Researcher: The target is short-chain-enoyl-CoA hydratase from bacteria: MGFVKLEQQGSVGILTIDRPEALNALNSQVLADLDATLDQIEANESIYVVILTGAGRSFVAGADIAEMKEFSSIDGKRFGVRGGSVFLKLENLSKPVIAAINGFALGGGCELAMSCDIRLASEKAKFGQPEVGLGITPGFGGTQRLPRIVGVSKAMELILTGKVIGASEAQTIGLVSYVYPPEELMDKALELANAICQNAQIAVCESKKCIRMGMQTDIATGSAFEAEAFGVTCGTADKNEGMGAFLEKRAEKHFQNK

The starting binder is a nanobody, numbered sequentially along its chain: QVQLQESGGGLVQPGGSLRLSCAASGGTFVTIDMSWVRQAPGEGREWVSSIDWEDGTTFYADSVKGRFTIARDNVKNTLYLLMDSLKSDDTAVYYCAKADFNPNGLIRVHWGQGTQVTVSS

Folding the sequences together gives this model.
Amino acid sequence: MGFVKLEQQGSVGILTIDRPEALNALNSQVLADLDATLDQIEANESIYVVILTGAGRSFVAGADIAEMKEFSSIDGKRFGVRGGSVFLKLENLSKPVIAAINGFALGGGCELAMSCDIRLASEKAKFGQPEVGLGITPGFGGTQRLPRIVGVSKAMELILTGKVIGASEAQTIGLVSYVYPPEELMDKALELANAICQNAQIAVCESKKCIRMGMQTDIATGSAFEAEAFGVTCGTADKNEGMGAFLEKRAEKHFQNK
Amino acid sequence: QVQLQESGGGLVQPGGSLRLSCAASGGTFVTIDMSWVRQAPGEGREWVSSIDWEDGTTFYADSVKGRFTIARDNVKNTLYLLMDSLKSDDTAVYYCAKADFNPNGLIRVHWGQGTQVTVSS
Repeated sequence: MGFVKLEQQGSVGILTIDRPEALNALNSQVLADLDATLDQIEANESIYVVILTGAGRSFVAGADIAEMKEFSSIDGKRFGVRGGSVFLKLENLSKPVIAAINGFALGGGCELAMSCDIRLASEKAKFGQPEVGLGITPGFGGTQRLPRIVGVSKAMELILTGKVIGASEAQTIGLVSYVYPPEELMDKALELANAICQNAQIAVCESKKCIRMGMQTDIATGSAFEAEAFGVTCGTADKNEGMGAFLEKRAEKHFQNK
Repeated sequence: QVQLQESGGGLVQPGGSLRLSCAASGGTFVTIDMSWVRQAPGEGREWVSSIDWEDGTTFYADSVKGRFTIARDNVKNTLYLLMDSLKSDDTAVYYCAKADFNPNGLIRVHWGQGTQVTVSS
């Protein structure tokens, strides 16, 4: 049994980091298990949307310090490259990923949360990039994703102080979309996931791709890419169903994802 | 320096009950949570239960839900585990773990020496 659990509820895949005795800290095996599970999700046509969460008290409370303490310079670089590549795979997954941040999201855990498409948080959630307090930098893309999400000045403050913020402040600065009582978090994540599942999935996946790729280039190039994706979706059966249902004033739509 | 002292283990018949205690002392950091983790012979460590030290919210592994109750006493700085309806599968060394938070945003987990629980007819 690996450190990453996948279970399915309808068309929603629930991806759980399952190392609660270590507050779900990321080690090399957790990263390998996540990497393999992402490949399984990508290949599974019955999963439309993913919810990522942590077992127990924590989302992910960082990388495993005991493992890292023994690292040479080369070991550290390799670990950063490995974790960075897995988080890019998550970011570029064809399917939307909702982080249900049930508790601590610190260091690598904050970086994992930022690799998801949408972030929902428990009132108990805490966020931070505390790596400078250990004498190291963030290693899994925090110096890149955080300023893009919350702006450079706030990202500098958080990373350079290593300070930890609560869920309310995380929402205020744009790191998370919504904050809920802990007992409601998964229900709200499922509600959002199911709302996405009701739409045409080719259009959903193409829309995510447009946003992700467009943000890496200028607006003119991103718009040209979007026009190509728009054209692709115009050729789907689901376009005909969606527009047909609208014109016929039918409430029910029967998407086939083709 | 944080020190954790578990007690209350022993031999018990199936269906019986035990109450474990873990007294915590020392340390200057803010406690995030405390947990029980068990290790059966020849097995890896298995998380059992946690309690948020600030607000008392409890979490349980599926294997113990409905049978075990975790509790805290903030005045005595003591963690408890009430184990009911014990099964032979519950035979293990039970460890207390304390997760502390320092002002620089680092988390450190401290472990006790463990107490043996044996469920045997």

Modeller: Every structure and every effect on binding discussed here is a computed prediction, not a measurement.

Researcher: The first candidate is N104I+G105Q, in the binder's CDR3. Both old residues graze the target's Pro130, and Gly105 also grazes its Leu106 and Val164. Does predicted binding match, exceed or fall short of the start?

Modeller: It falls short, so the starting design stays as our template. No reliable pose emerges. The loop may need glycine's flexibility or asparagine's ease in turns, but the two effects can't be separated.

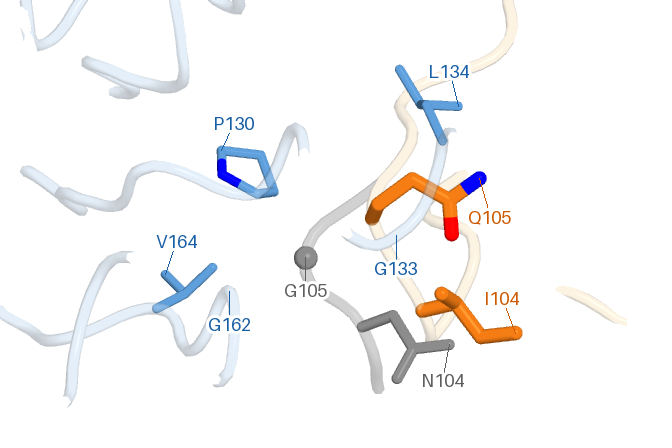
N104I+G105Q near target Pro130, Leu134 and Val164, with old side chains gray, new ones orange and target residues blue. In every panel, a dashed line is a polar contact in that particular model; only those that persist from model to model count as bonds in the text.

Researcher: F59S+N104T changes Asn104 again, along with CDR2's Phe59, which rests on target Gly56 and Arg57. Does it help or harm predicted binding?

Modeller: It harms it, and the template stays. The binder's placement becomes uncertain. Serine offers little of phenylalanine's packing surface, which may matter, though the threonine could also contribute.

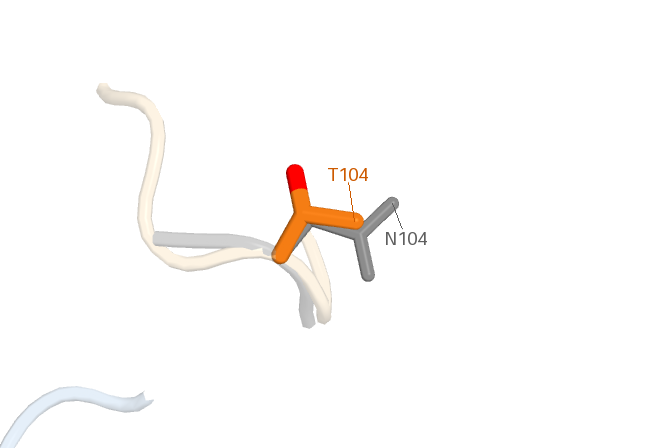
N104T, with no target residue near enough to draw.

Researcher: In CDR2, Asp52 forms salt bridges with target Arg57 and Lys124, and Thr57 hydrogen-bonds to that lysine. What does D52W+T57E do to predicted affinity?

Modeller: It lowers it, so neither replacement is kept. There is no dependable pose to inspect, but a bulky, neutral tryptophan can't pair with those positive charges, and a glutamate nearby probably can't stand in for the aspartate.

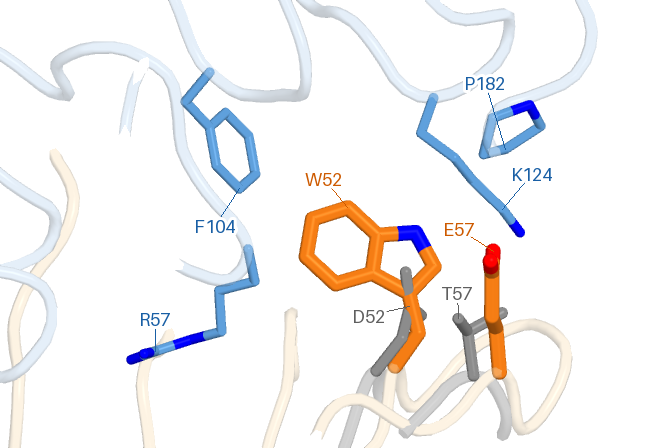
D52W+T57E beside target Arg57, Phe104 and Lys124.

Researcher: D33S+F59V alters CDR1's Asp33, which lies against target Arg57, and Phe59, which covers target Gly56 and Arg57. How does modelled binding compare with the template's?

Modeller: It is about the same, and the template stands. Ser33 only brushes target Leu23, Val59 keeps target Gly56, and binder Asp52 loses its bridge to Lys124. Meanwhile, binder Ile32 and Ser35 settle against target Leu23 and Glu21 respectively, which may offset the losses.

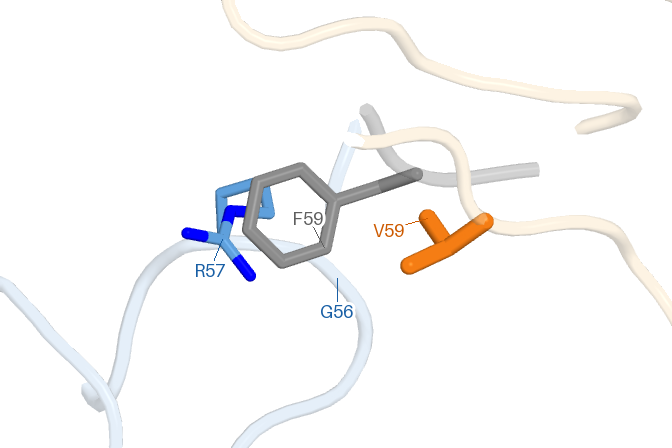
F59V beside target Gly56 and Arg57.

Researcher: In CDR3, Phe101 sits on target Val164, and the binder's Leu106 on target Pro130 and Leu134. Is F101M+L106I expected to help or harm binding?

Modeller: It is expected to help, and this becomes the template. Met101 and Ile106 keep the same partners, while binder Thr57 loses its hydrogen bond and Phe59 leaves target Gly56. Those contacts don't explain the gain. Perhaps one or both new shapes fit this nonpolar patch more comfortably.

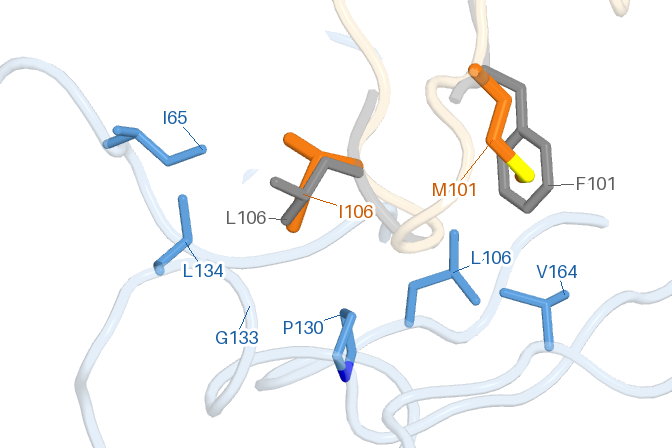
F101M+L106I among target Ile65, Leu106, Pro130, Leu134 and Val164.

Researcher: In this template, binder Asp33 has a salt bridge to target Arg57, and CDR3's Val109 touches target Leu23. What does D33Q+V109R do to affinity?

Modeller: It raises predicted affinity, and both replacements carry forward. Gln33 hydrogen-bonds to the backbone of target Pro20 and touches Leu23. Arg109 lies on target Ala22 and pairs with Asp64, though close to the target's positive Arg19. Other packing shifts, with binder Ile107 leaving target Phe104 and Leu106. Either new polar interaction could account for the gain.

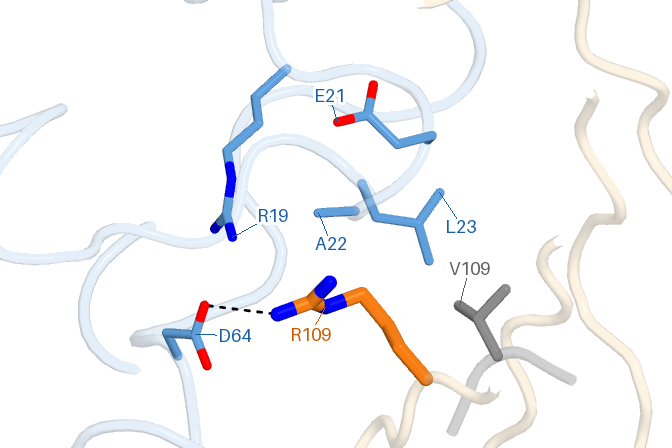
V109R near target Arg19, Ala22, Leu23 and Asp64.

Researcher: G105K+I107T replaces CDR3's Gly105, which skims target Leu106, Pro130 and Val164, and Ile107, which contacts target Leu23. Does it retain, exceed or fall short of the template's binding?

Modeller: It roughly retains it in the prediction, and isn't adopted. Lys105 lies on target Val164. Thr107 keeps target Leu23 and hydrogen-bonds to the backbone of Ala61, while binder Asp62 approaches the like-charged target Glu7. Gains and costs may cancel, and glycine is apparently not essential at 105.

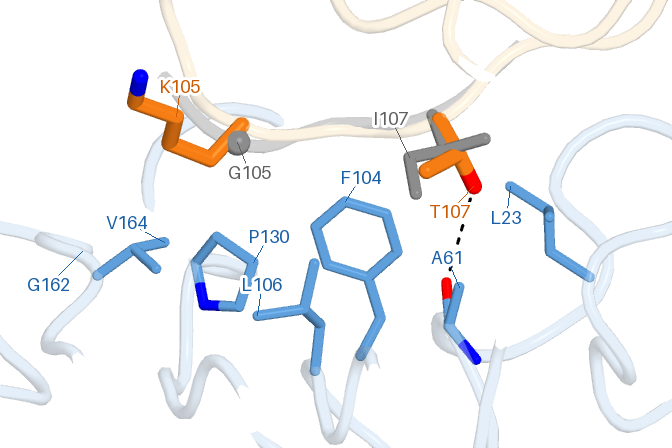
G105K+I107T near target Leu23, Ala61, Pro130 and Val164.

Researcher: S50D+G105D changes that glycine and CDR2's Ser50, which only just reaches target Pro20. Tell me plainly whether it helps or harms.

Modeller: It harms predicted binding greatly, leaving no trustworthy pose, and is dropped. Both carboxylates would sit by largely nonpolar surface, and Asp50 would also be near target Glu21. Burial of charge and repulsion are both plausible causes.

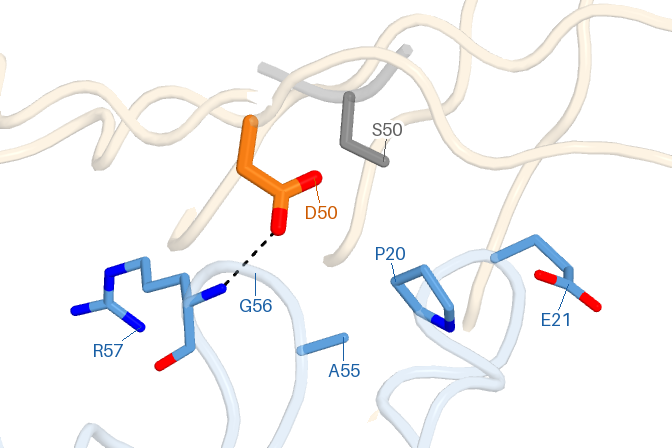
S50D near target Pro20, Glu21 and Arg57.

Researcher: Binder Gln33 engages target Pro20 and Leu23, and Ile106 rests on target Pro130 and Leu134. How does Q33S+I106M affect affinity?

Modeller: Computed affinity drops sharply, and the template is unchanged. The pose is unresolved. Serine may be too short for glutamine's hydrogen bond, but an earlier candidate tolerates Ser33, so a poor fit of the longer methionine is also possible.

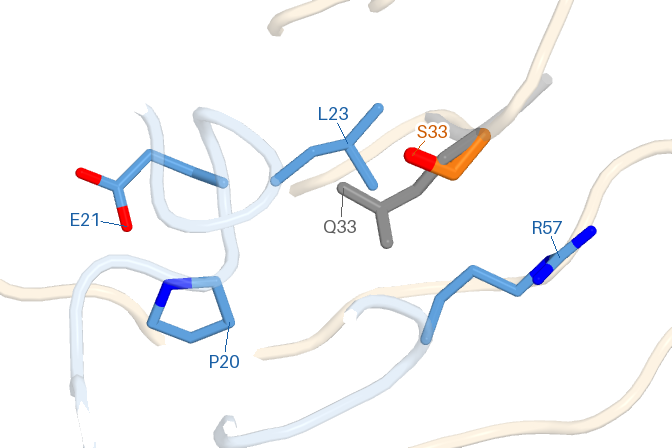
Q33S, laid onto the template's pose, near target Pro20, Leu23 and Arg57.

Researcher: S35R+R109M alters CDR1's Ser35, against target Glu21, and Arg109, which meets target Ala22 and Asp64 near Arg19. Where does its binding stand against the template's?

Modeller: It is predicted to fall far short, and is set aside. No clear binding arrangement appears. Arginine beside a glutamate looks attractive, but it may not fit a serine's space. Methionine also gives up the salt bridge to Asp64, so the cause stays open.

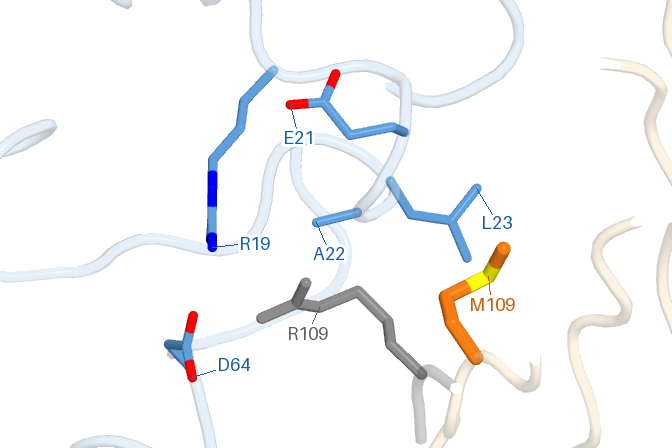
R109M near target Arg19, Ala22 and Asp64.

Researcher: CDR2's Asp55 forms a salt bridge with target Lys124. Does D55N alone help or harm?

Modeller: It harms modelled binding, so Asp55 stays. Asn55 makes only faint contact with the lysine, and binder Asp52 loses its bridge to it too. Asparagine is nearly the same size as aspartate, which points to the negative charge as the useful feature.

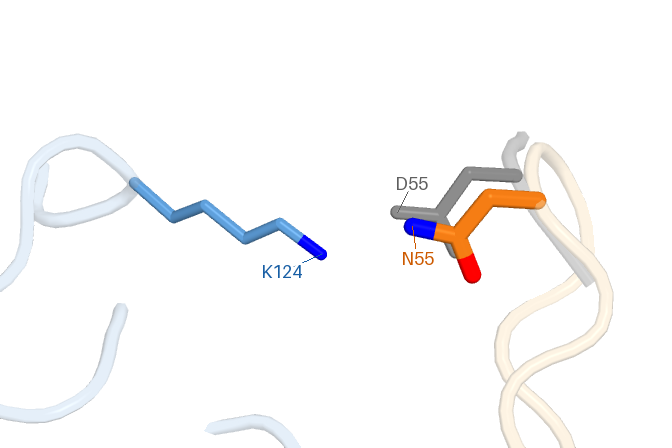
D55N beside target Lys124.

Researcher: Binder Ile107 leans on target Leu23. What does I107D do to affinity?

Modeller: It lowers predicted affinity a great deal, and is not kept. The binder has no convincing placement. Since polar threonine is tolerated here alongside G105K, the likely problem is charge: a carboxylate pays heavily for shedding water beside a leucine.

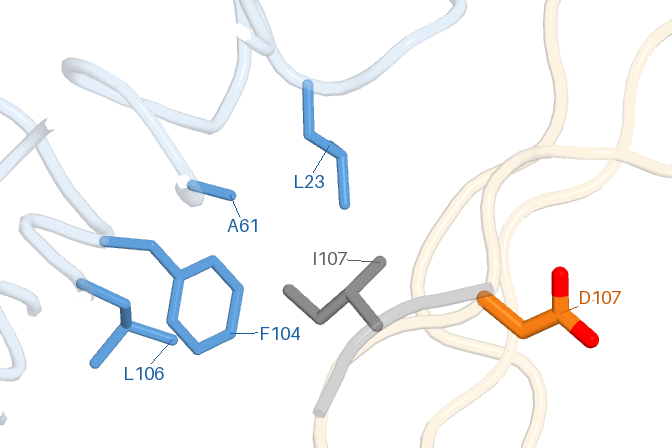
I107D among target Leu23, Ala61, Phe104 and Leu106.

Researcher: In CDR2, Ser50 lightly touches target Pro20, and Thr57 now just brushes target Lys124. Does S50W+T57D match, beat or trail the template?

Modeller: Its computed binding trails by a wide margin, so the template holds. Trp50 does pack against target Pro20 and Glu21, but framework Trp47 and Val37 lose those respective contacts. Asp57 finds no stable partner, and binder Asp52 loses its bridge to target Arg57. The large ring may be displacing its neighbours from the target.

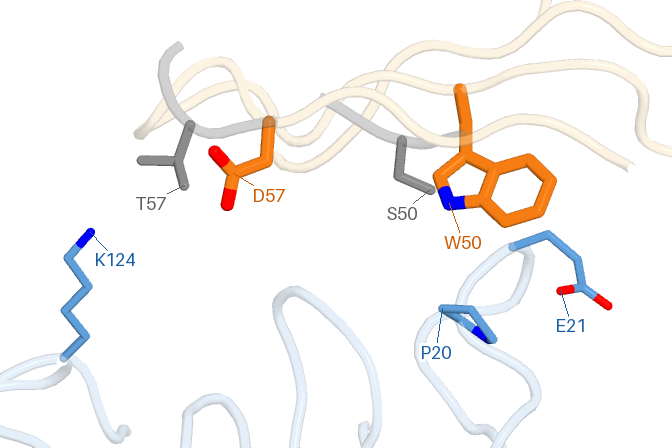
S50W+T57D near target Pro20, Glu21 and Lys124.

Researcher: Q33F+F59N replaces Gln33, at target Pro20 and Leu23, and Phe59, which again covers target Gly56 and Arg57. Is that a help or a harm?

Modeller: A large harm to predicted binding, with no credible pose, so it is discarded. Phenylalanine can't make glutamine's hydrogen bond and may crowd the site, while asparagine removes nonpolar surface at 59. Either could be responsible.

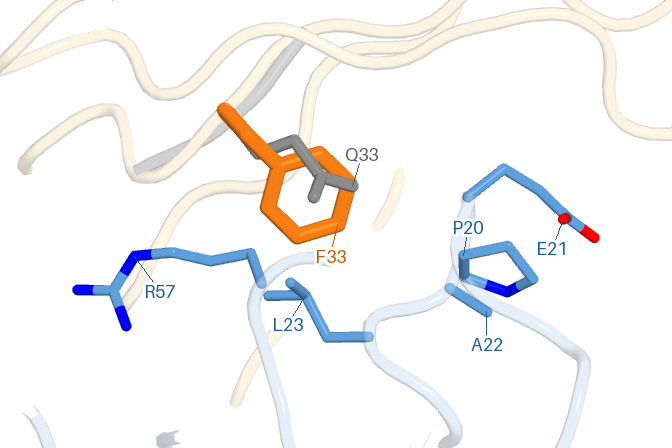
Q33F, laid onto the template's pose, near target Pro20, Leu23 and Arg57.

Researcher: Binder Gln33 and Ile107 both touch target Leu23, and the glutamine bonds to the backbone of Pro20. What happens to affinity with Q33V+I107P?

Modeller: Predicted affinity rises, making this the template. Val33 packs against target Leu23 and Arg57, and Pro107 against target Ala61. Binder Ile32 gains target Leu23 and Met101 gains target Leu106, although binder Asp62 nears Glu7. Compact packing may make up for the hydrogen bond, and proline may steady the loop, but neither effect is isolated.

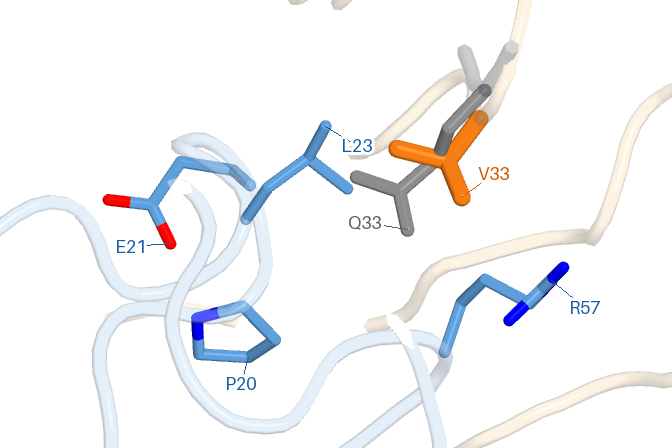
Q33V near target Pro20, Leu23 and Arg57.

Researcher: R109V restores the binder's original residue. Arg109 touches target Ala22 and bridges to Asp64, close to Arg19. Does the candidate retain, exceed or fall short of the template's binding?

Modeller: It is predicted to exceed it, and is adopted. Val109 keeps the Ala22 contact, with neither the salt bridge nor the like-charge encounter. The bridge may not have repaid the repulsion. That hints that Gln33 drives the earlier D33Q+V109R gain, though the surrounding residues now differ.

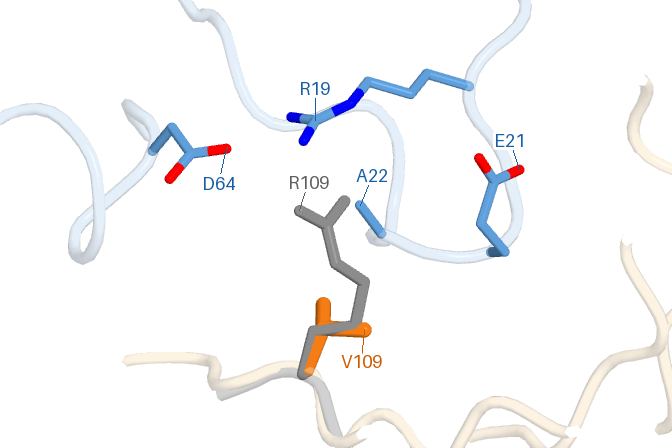
R109V near target Arg19, Ala22 and Asp64.

Researcher: Which design is best overall?

Modeller: That last candidate, which differs from the start by D33V+F101M+L106I+I107P. Its predicted binding is far better than the start's, and its interface is modelled with confidence. Its sequence is: QVQLQESGGGLVQPGGSLRLSCAASGGTFVTIVMSWVRQAPGEGREWVSSIDWEDGTTFYADSVKGRFTIARDNVKNTLYLLMDSLKSDDTAVYYCAKADMNPNGIPRVHWGQGTQVTVSS

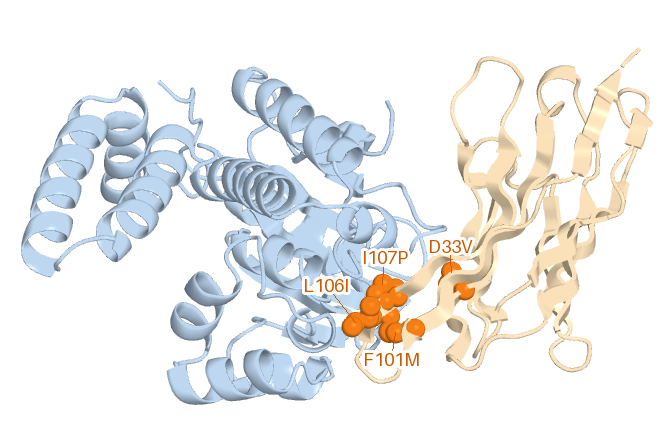
The whole final complex, with the target pale blue, the binder pale orange and side chains that differ from the start as orange spheres.

Researcher: What does this target want from a binder?

Modeller: The predictions favor negative charge facing target Arg57 and Lys124, supplied by binder Asp52 and Asp55, with the clearest evidence for Asp55.

Elsewhere they mostly favor nonpolar packing. Binder Ile32, Val33 and Ala99 gather around target Leu23, and Phe59 covers target Gly56 and Arg57. In CDR3, Met101 meets target Phe104 and Leu106, Ile106 meets target Ile65, Pro130 and Leu134, and the compact Pro107 and Val109 rest on target Ala61 and Ala22. Framework Val37, Trp47 and Trp111 cover the target's Pro20 and Glu21 stretch.

They disfavor aspartate at binder position 107 and prefer valine to arginine at 109, despite arginine's salt bridge. Less certainly, because those replacements come in pairs, they favor keeping Asn104 and the small serines at 35 and 50, and avoiding an aromatic ring at 33, a small polar residue at 59 or an acid at 105. Charge fares best where it has an opposite partner on the target and no like charge beside that partner to oppose it.